Reshaping a minibinder against a bacterial multi-ubiquitin domain protein

A surface that mixes small nonpolar groups with acidic side chains poses a chemical problem: a binder must cover the greasy parts without stripping water from charges that it cannot pair. The site considered here, on a bacterial multi-ubiquitin domain-containing protein, is such a surface, and the binder is a helical design of 67 residues.

Target sequence: MSEHPKKFVTIIVEATAHEWPKDEITYAEVVTLEDPEFPQHPERVYSVTYERAHGNKSGVLSPGGSVKVKDGMVFYAKDTGES

Starting binder: SERDREIDEAVRRQEEMIDKYPGKMSMLDVLRKFQNEVPDANKVLVKNSRDPRVKRVKRRVQRVLSQ

A model of the two together, with the target as the first chain:
């Protein structure tokens, strides 16, 4: 038995709210929240950016990267149209 | 079709939510309220995120609530 209760925060991905543990979120996780079929379509390329991170920072979340979440953090995940 | 009806209904509910609370609540509060009160509609919007109707309403929500 392993119990690791974590505080959950609400993040926004493309105008849709999601509950996420107060921890990190990866590029693949953000994209999958917006595009649930992404694990079956890894050829899809998304441009991921965020706002309202810690310190009210904005930035780019690169493939293979991660960022720490904050309540009300806003992600933008846009399909670049490449296959 | 049943899918088209589900998508249209989910879009309509999200538009109603943002129209109901103009300038009174933050984007986080409105979207959190939407997820809590209409979770099935929220799931349809996520499942169909590549549908042009869903993309359009998301763009409108971001425009209206980011002010």
């Amino acid at each position: 038995m392993s119990e690791h209760p974590k505080k959950f925060v609400t993040i926004i991905v493309e105008a849709t709210a999601h509950e996420w543990p107060k921890d990190e979120i990866t590029y693949a996780e953000v994209v999958t929240l917006e595009d649930p079929e992404f694990p079956q379509h890894p050829e899809r390329v998304y441009s991921v950016t965020y706002e309202r991170a810690h310190g009210n920072k904005s930035g780019v979340l690169s493939p293979g990267g991660s960022v720490k979440v904050k309540d009300g953090m806003v992600f933008y995940a846009k399909d670049t149209g490449e296959s | 079709s049943e899918r088209d009806r589900e998508i249209d209904e989910a879009v309509r509910r999200q538009e109603e939510m943002i129209d109901k609370y103009p300038g009174k609540m933050s984007m986080l509060d409105v979207l959190r309220k939407f997820q809590n009160e209409v979770p099935d509609a929220n799931k349809v919007l996520v499942k169909n995120s590549r549908d042009p109707r869903v993309k359009r309403v998301k763009r409108r929500v971001q425009r209206v609530l980011s002010q």

Every structure here is a model, and every verdict on binding is a prediction drawn from the modelled interface, not a measurement. Each trial mutates the template, meaning the best binder so far, and is compared with it.

At the start, binder Leu28 and Leu31 cover target Ile12, while binder Arg32, Arg50 and Lys58 form salt bridges with the target's acidic residues.

Trial 1 changes Val30 to Phe and Arg32 to Lys in helix 2, and predicted affinity stays about the same, so the template is unchanged. Position 30 has no lasting contact with the target in either form. Arg32 hydrogen-bonds to target Thr10 and pairs with Asp71, whereas Lys only rests against Thr10. The contacts do not explain why this loss goes unpenalized.

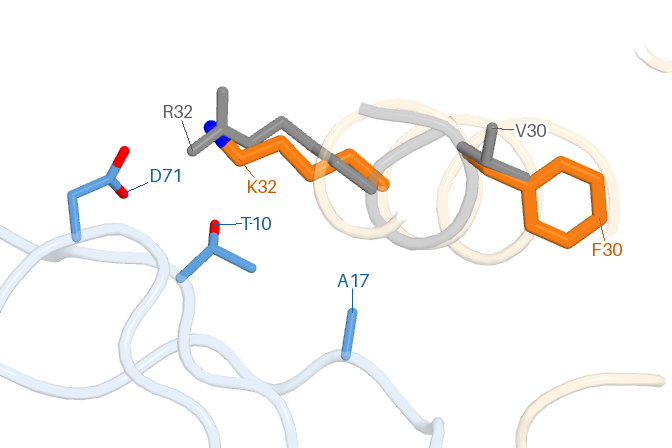
Arg32 to Lys and Val30 to Phe, with old side chains in gray, new ones in orange, and target Thr10, Ala17 and Asp71 in blue. In every panel, a dashed line is a polar contact in that particular model; only those that persist from model to model count as bonds in the text.

Trial 2 changes Asn42 to Gln in helix 3 and Val61 to Ile in helix 4. The design is predicted to bind better and becomes the template. Asn42 only grazes the target, but Gln, longer by a methylene, lies against target Thr16 and hydrogen-bonds to the backbone of Ala17. Ile61 touches target Ala15, as Val does. Extra reach is a plausible explanation, though neither mutation is tested alone.

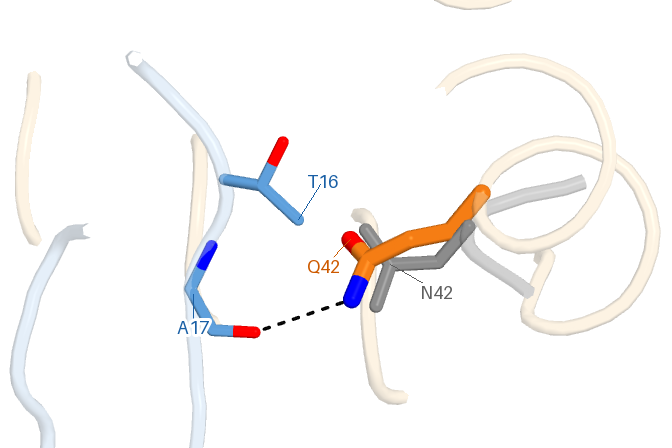
Asn42 to Gln, with target Thr16 and Ala17.

In trial 3, Lys58 to His in helix 4 is expected to reduce affinity and is dropped. His keeps the contact with target Ala15 but loses the salt bridge to Glu34, which also loses its hydrogen bond with binder Ser49. A shorter, mostly neutral side chain probably serves this carboxylate less well.

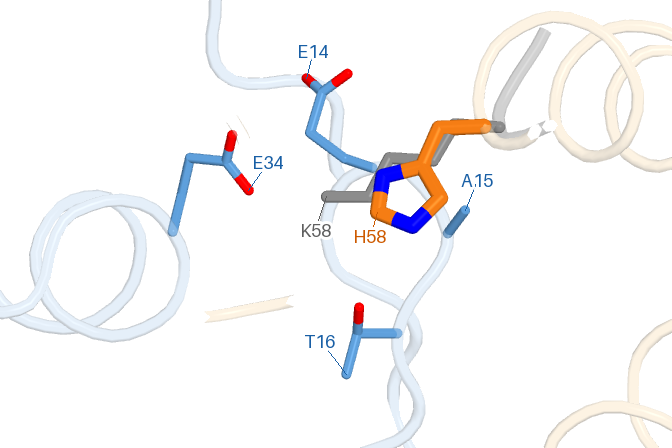
Lys58 to His, with target Glu14, Ala15, Thr16 and Glu34.

Trial 4, Gln35 to His in helix 2, finishes about level in the prediction, and the template stays. Both residues touch target Ala17 and hydrogen-bond to its backbone, so the imidazole appears to stand in for the amide.

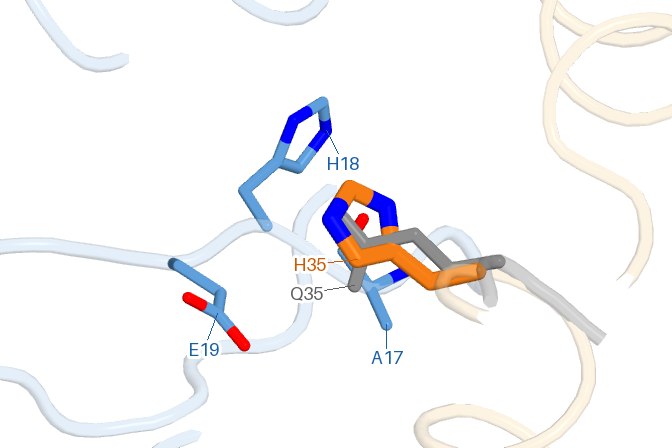
Gln35 to His, with target Ala17, His18 and Glu19.

Trial 5 pairs Arg13 to Ile in helix 1 with Gln62 to Asn in helix 4. Predicted affinity increases, and both are carried forward. Position 13 holds no stable target contact, and Asn62, like Gln, hydrogen-bonds to target Glu14 and touches Tyr76. Elsewhere, binder Leu31 meets target Ala15 and binder Arg50 pairs with target Asp35, while binder Leu28 leaves target Thr10. The benefit may be indirect.

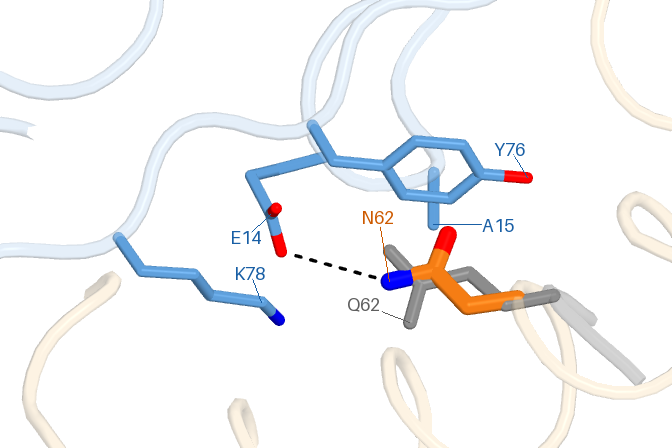
Gln62 to Asn, with target Glu14, Ala15, Tyr76 and Lys78.

Trial 6 changes Asn62 to Leu and Ser66 to Tyr in helix 4. It comes out behind in the prediction and is set aside. Leu touches target Ala15 and Tyr76 but cannot hydrogen-bond to Glu14. Tyr66 gains a hydrogen bond to target Glu51, which Ser scarcely reaches. However, binder Gln42 loses its hold on target Thr16 and Ala17, and the backbone of binder Leu65 loses its hydrogen bond to target Arg52. These losses may outweigh the gains.

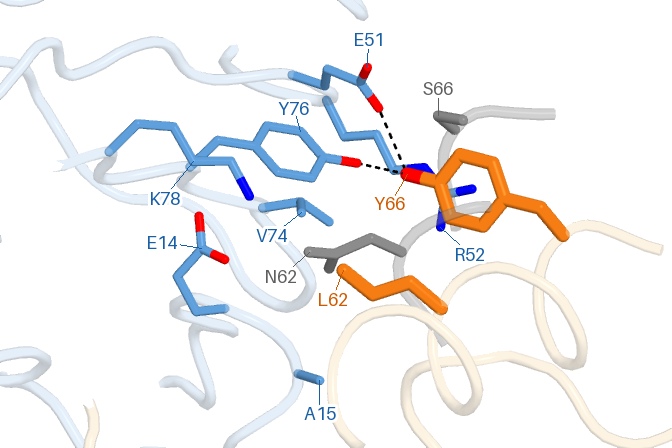
Asn62 to Leu and Ser66 to Tyr, with target residues including Glu14, Glu51, Arg52 and Tyr76.

With Asn62 to Tyr and Leu65 to Phe, also in helix 4, trial 7 is expected to give a weaker binder, and neither is kept. Tyr spreads over target Glu14, Ala15 and Tyr76, trading the hydrogen bond to Glu14 for one to the Ala15 backbone. Phe65 loses the backbone link to target Arg52. Bulky rings may shift how this helix sits.

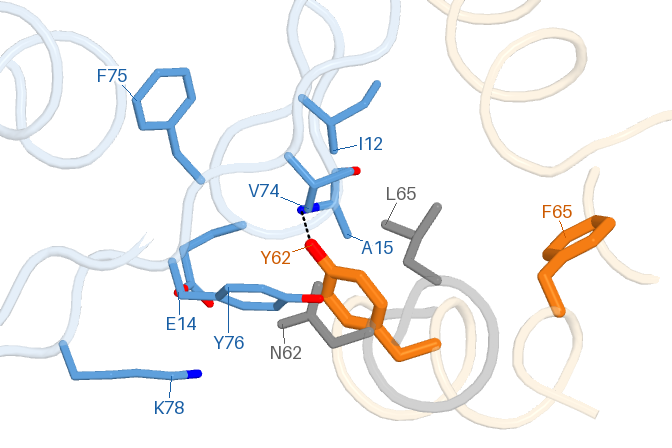
Asn62 to Tyr and Leu65 to Phe, with target residues including Glu14, Ala15, Val74 and Tyr76.

Trial 8 changes Gln35 to Lys in helix 2 and Val46 to Ile in helix 3. The pair is expected to enhance affinity and enters the template. Lys gives up the hydrogen bond to the target's Ala17 backbone but stretches along Ala17, His18 and Glu19, bringing positive charge near an acid. Ile keeps Val's contact with target Pro36 and adds Thr16. The wider coverage from either could be responsible.

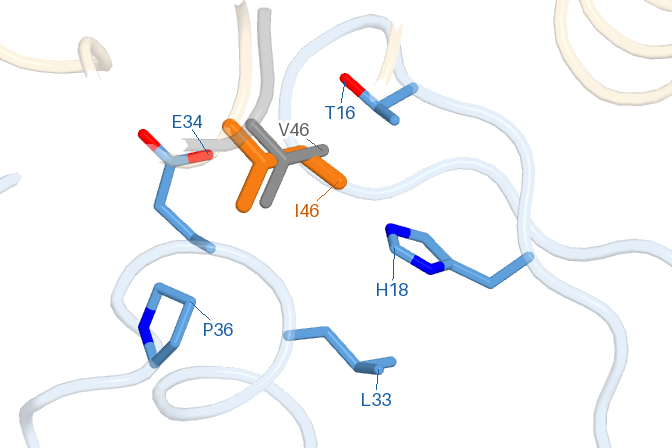
Val46 to Ile, with target Thr16, His18, Leu33, Glu34 and Pro36.

Trial 9, Arg32 to Ala with Ile46 to Trp, is predicted to bind far worse and is discarded. The model cannot place the binder reliably, so new contacts cannot be read. Ala cannot reproduce Arg's bonds to target Thr10 and Asp71, and Trp may be too large for the space by Thr16 and Pro36.

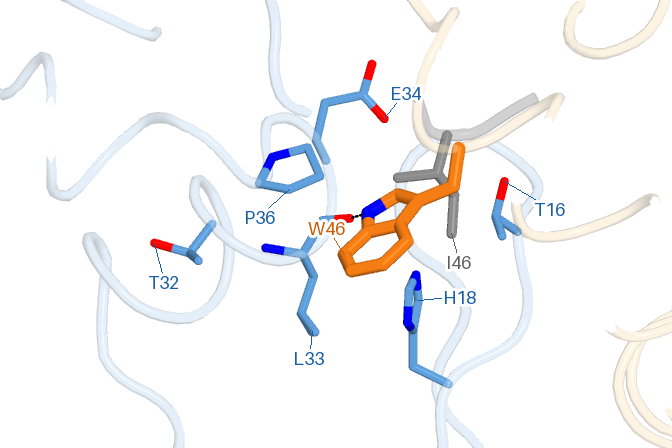
Ile46 to Trp, with target residues including Thr16, His18, Glu34 and Pro36.

Trial 10 combines Asn62 to Tyr with Gln67 to Tyr at the binder's tail. Predicted affinity decreases, so the template stands. Tyr62 adds contacts with target Glu14 and Ala15, and Tyr67 reaches target Arg52 and Val74, where Gln makes no lasting contact. Yet binder Leu65 loses its bond to target Arg52, and binder Lys35 leaves target His18. New contacts can come at the expense of existing ones.

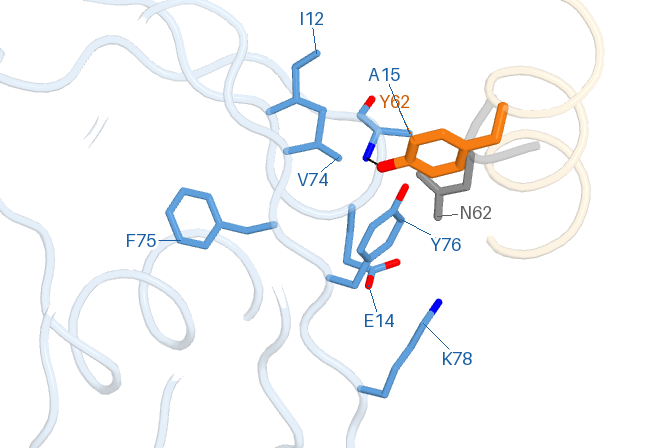
Asn62 to Tyr, with target residues including Glu14, Ala15 and Tyr76.

Trial 11 makes Leu65 to Phe alone, which is predicted to bind worse and is not kept. The backbone hydrogen bond to target Arg52 disappears, with no steady contact replacing it. Phe has the same backbone as Leu, so the side chain presumably affects how that backbone is positioned. This mutation could account for at least part of the result in trial 7.

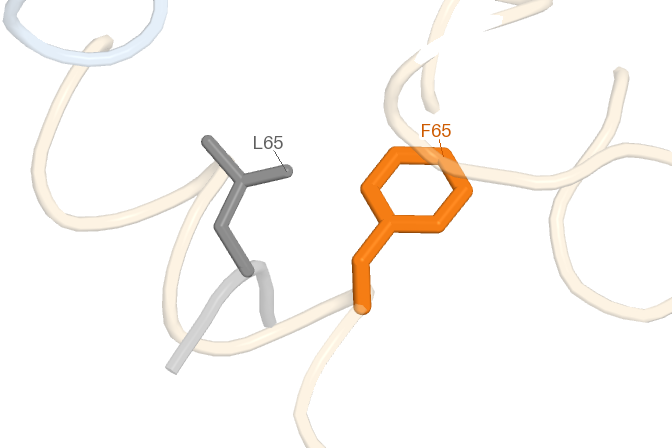
Leu65 to Phe, with the old binder laid onto the new pose and no target residue near enough to draw.

In trial 12, Leu31 to Tyr in helix 2 accompanies Ile46 to Ser. The design comes out far behind in the prediction and is dropped. Tyr touches target Ile12 and Ala15 as Leu does, but neighbouring binder Leu28 loses Ile12. Ser only brushes target Thr16 and Pro36, which Ile covers. Poorer nonpolar packing at either patch could be the cause.

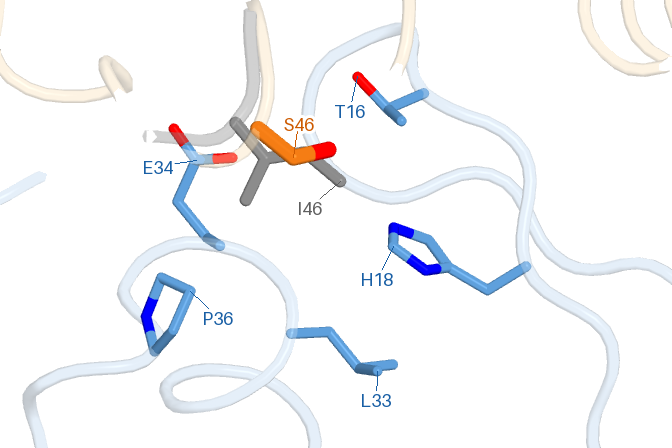
Ile46 to Ser, with target Thr16, His18, Leu33, Glu34 and Pro36.

Trial 13 changes Lys35 to Trp and Lys58 to Tyr. Predicted affinity decreases sharply, and the lysines stay. No trustworthy bound arrangement emerges. Removing positive charge beside target Glu19 and Glu34 may be to blame, as may the added bulk.

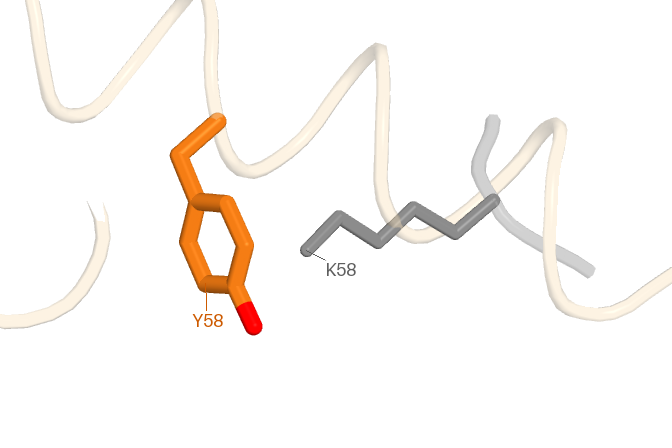
Lys58 to Tyr, with the old binder laid onto the new pose and no target residue near enough to draw.

Trial 14, Arg32 to Thr with Ile61 to Phe, is expected to be a much weaker binder and is rejected. Thr hardly reaches target Thr10 and has no charge to pair with Asp71, while Phe keeps Ile's contact with target Ala15. The lost arginine bonds are a plausible cause, but crowding by the ring cannot be excluded.

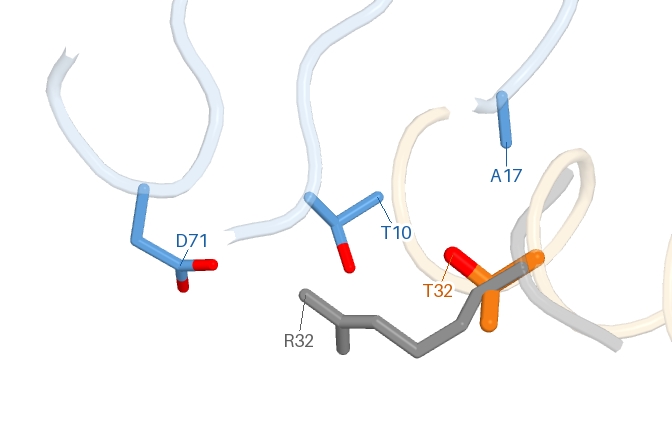
Arg32 to Thr, with target Thr10, Ala17 and Asp71.

In trial 15, Leu65 to Ala is expected to reduce affinity greatly, and Leu is retained. The backbone hydrogen bond to target Arg52 fades to a glancing contact. Since both the larger Phe and the smaller Ala lose this bond, Leu seems to have the size and shape to seat the end of helix 4.

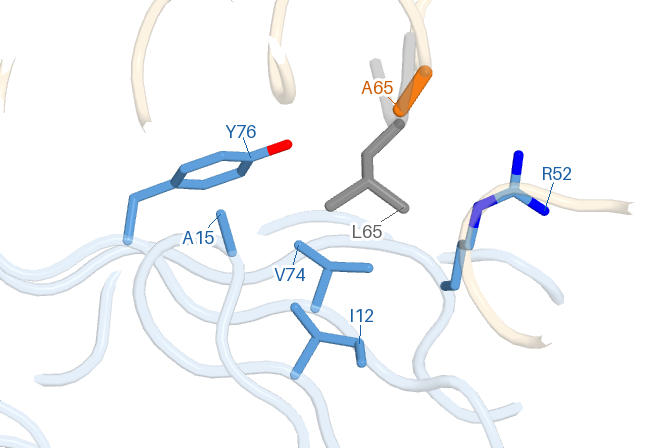
Leu65 to Ala, with target Ile12, Ala15, Arg52, Val74 and Tyr76.

Trial 16 changes Pro22 to Leu in helix 1. It comes out ahead in the prediction and becomes the template. Neither residue has a persistent target contact. Elsewhere, binder Ser49 and Lys58 gain hydrogen bonds to target Glu34 and the Glu14 backbone, respectively, while binder Leu31, Lys35 and Gln42 lose some packing. Replacing proline frees the backbone and restores an amide hydrogen, which may let the helices settle differently.

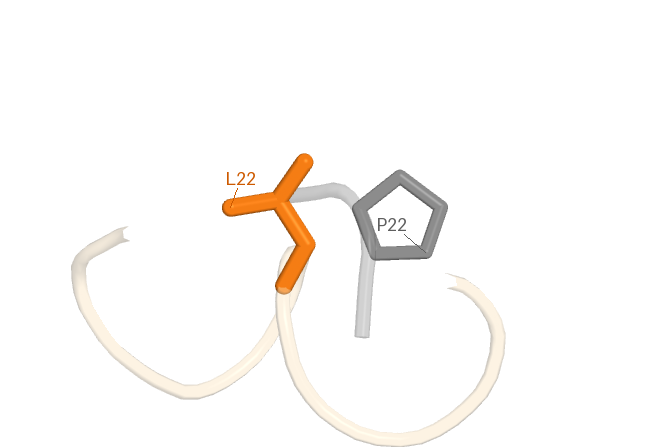
Pro22 to Leu, with no target residue near enough to draw.

Trial 17 changes Arg32 to Lys and Asn62 to Val. The design is predicted to bind far worse and is not adopted. Lys keeps the salt bridge to target Asp71 but loses the hydrogen bond to Thr10. Val rests on target Tyr76, which Asn only skims here. The hydrogen bonds gained in trial 16 are lost or rearranged, and binder Arg50 approaches the like-charged target Arg44. Lys32 is tolerated in trial 1, so Val, a poor helix former, may contribute, but the effects cannot be separated.

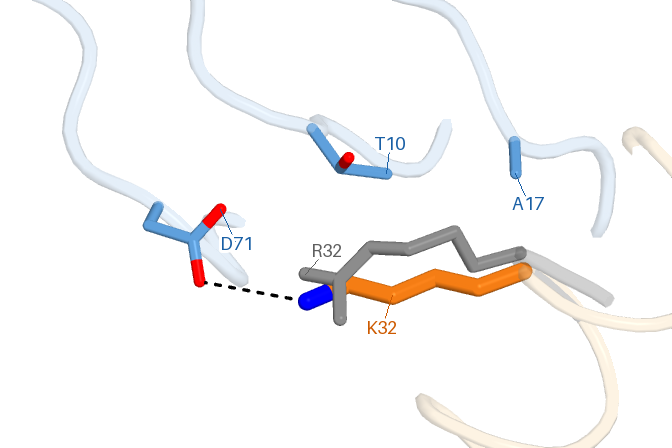
Arg32 to Lys, with target Thr10, Ala17 and Asp71.

The best design overall comes from trial 16 and is predicted to bind far better than the start, with a confidently modelled interface. It carries Arg13 to Ile, Pro22 to Leu, Gln35 to Lys, Asn42 to Gln, Val46 to Ile, Val61 to Ile and Gln62 to Asn.

Final binder: SERDREIDEAVRIQEEMIDKYLGKMSMLDVLRKFKNEVPDAQKVLIKNSRDPRVKRVKRRINRVLSQ

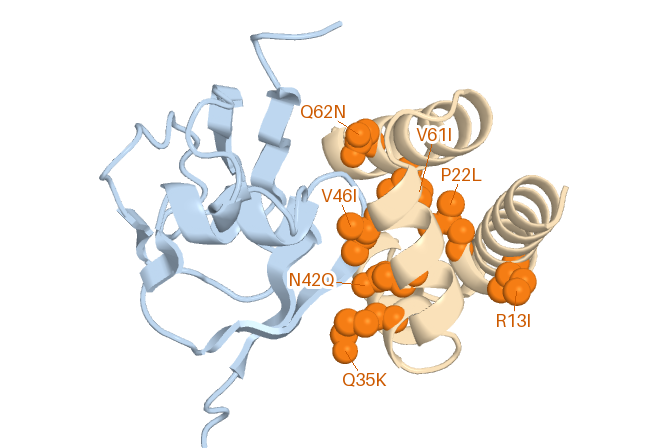
The final complex, with the target in pale blue, the binder in pale orange and side chains that differ from the start as orange spheres.

Against this target, the predictions favor medium-sized aliphatic side chains over the nonpolar patches: binder Leu28 and Leu31 on target Ile12, binder Ile46 on target Thr16 and Pro36, and binder Ile61 on target Ala15. Around these, they favor long, positive side chains, with binder Arg32, Lys35 and Arg50 paired to target Asp71, Glu19 and Asp79, respectively, and binder Lys58 beside target Glu14 and Glu34. Hydrogen bonds complete the fit, from binder Gln42 to the target's Ala17 backbone, binder Ser49 to target Glu34, and the binder's Leu65 backbone to target Arg52.

Single mutations give the clearest support, and they favor Lys58, Leu65 and, away from the interface, Leu22. Less certainly, because the mutations come in pairs, the predictions argue against shortening Arg32 to Ala or Thr, making position 46 very large or small and polar, replacing Asn62 with a hydrophobic residue, or adding bulky aromatic rings along the binding face.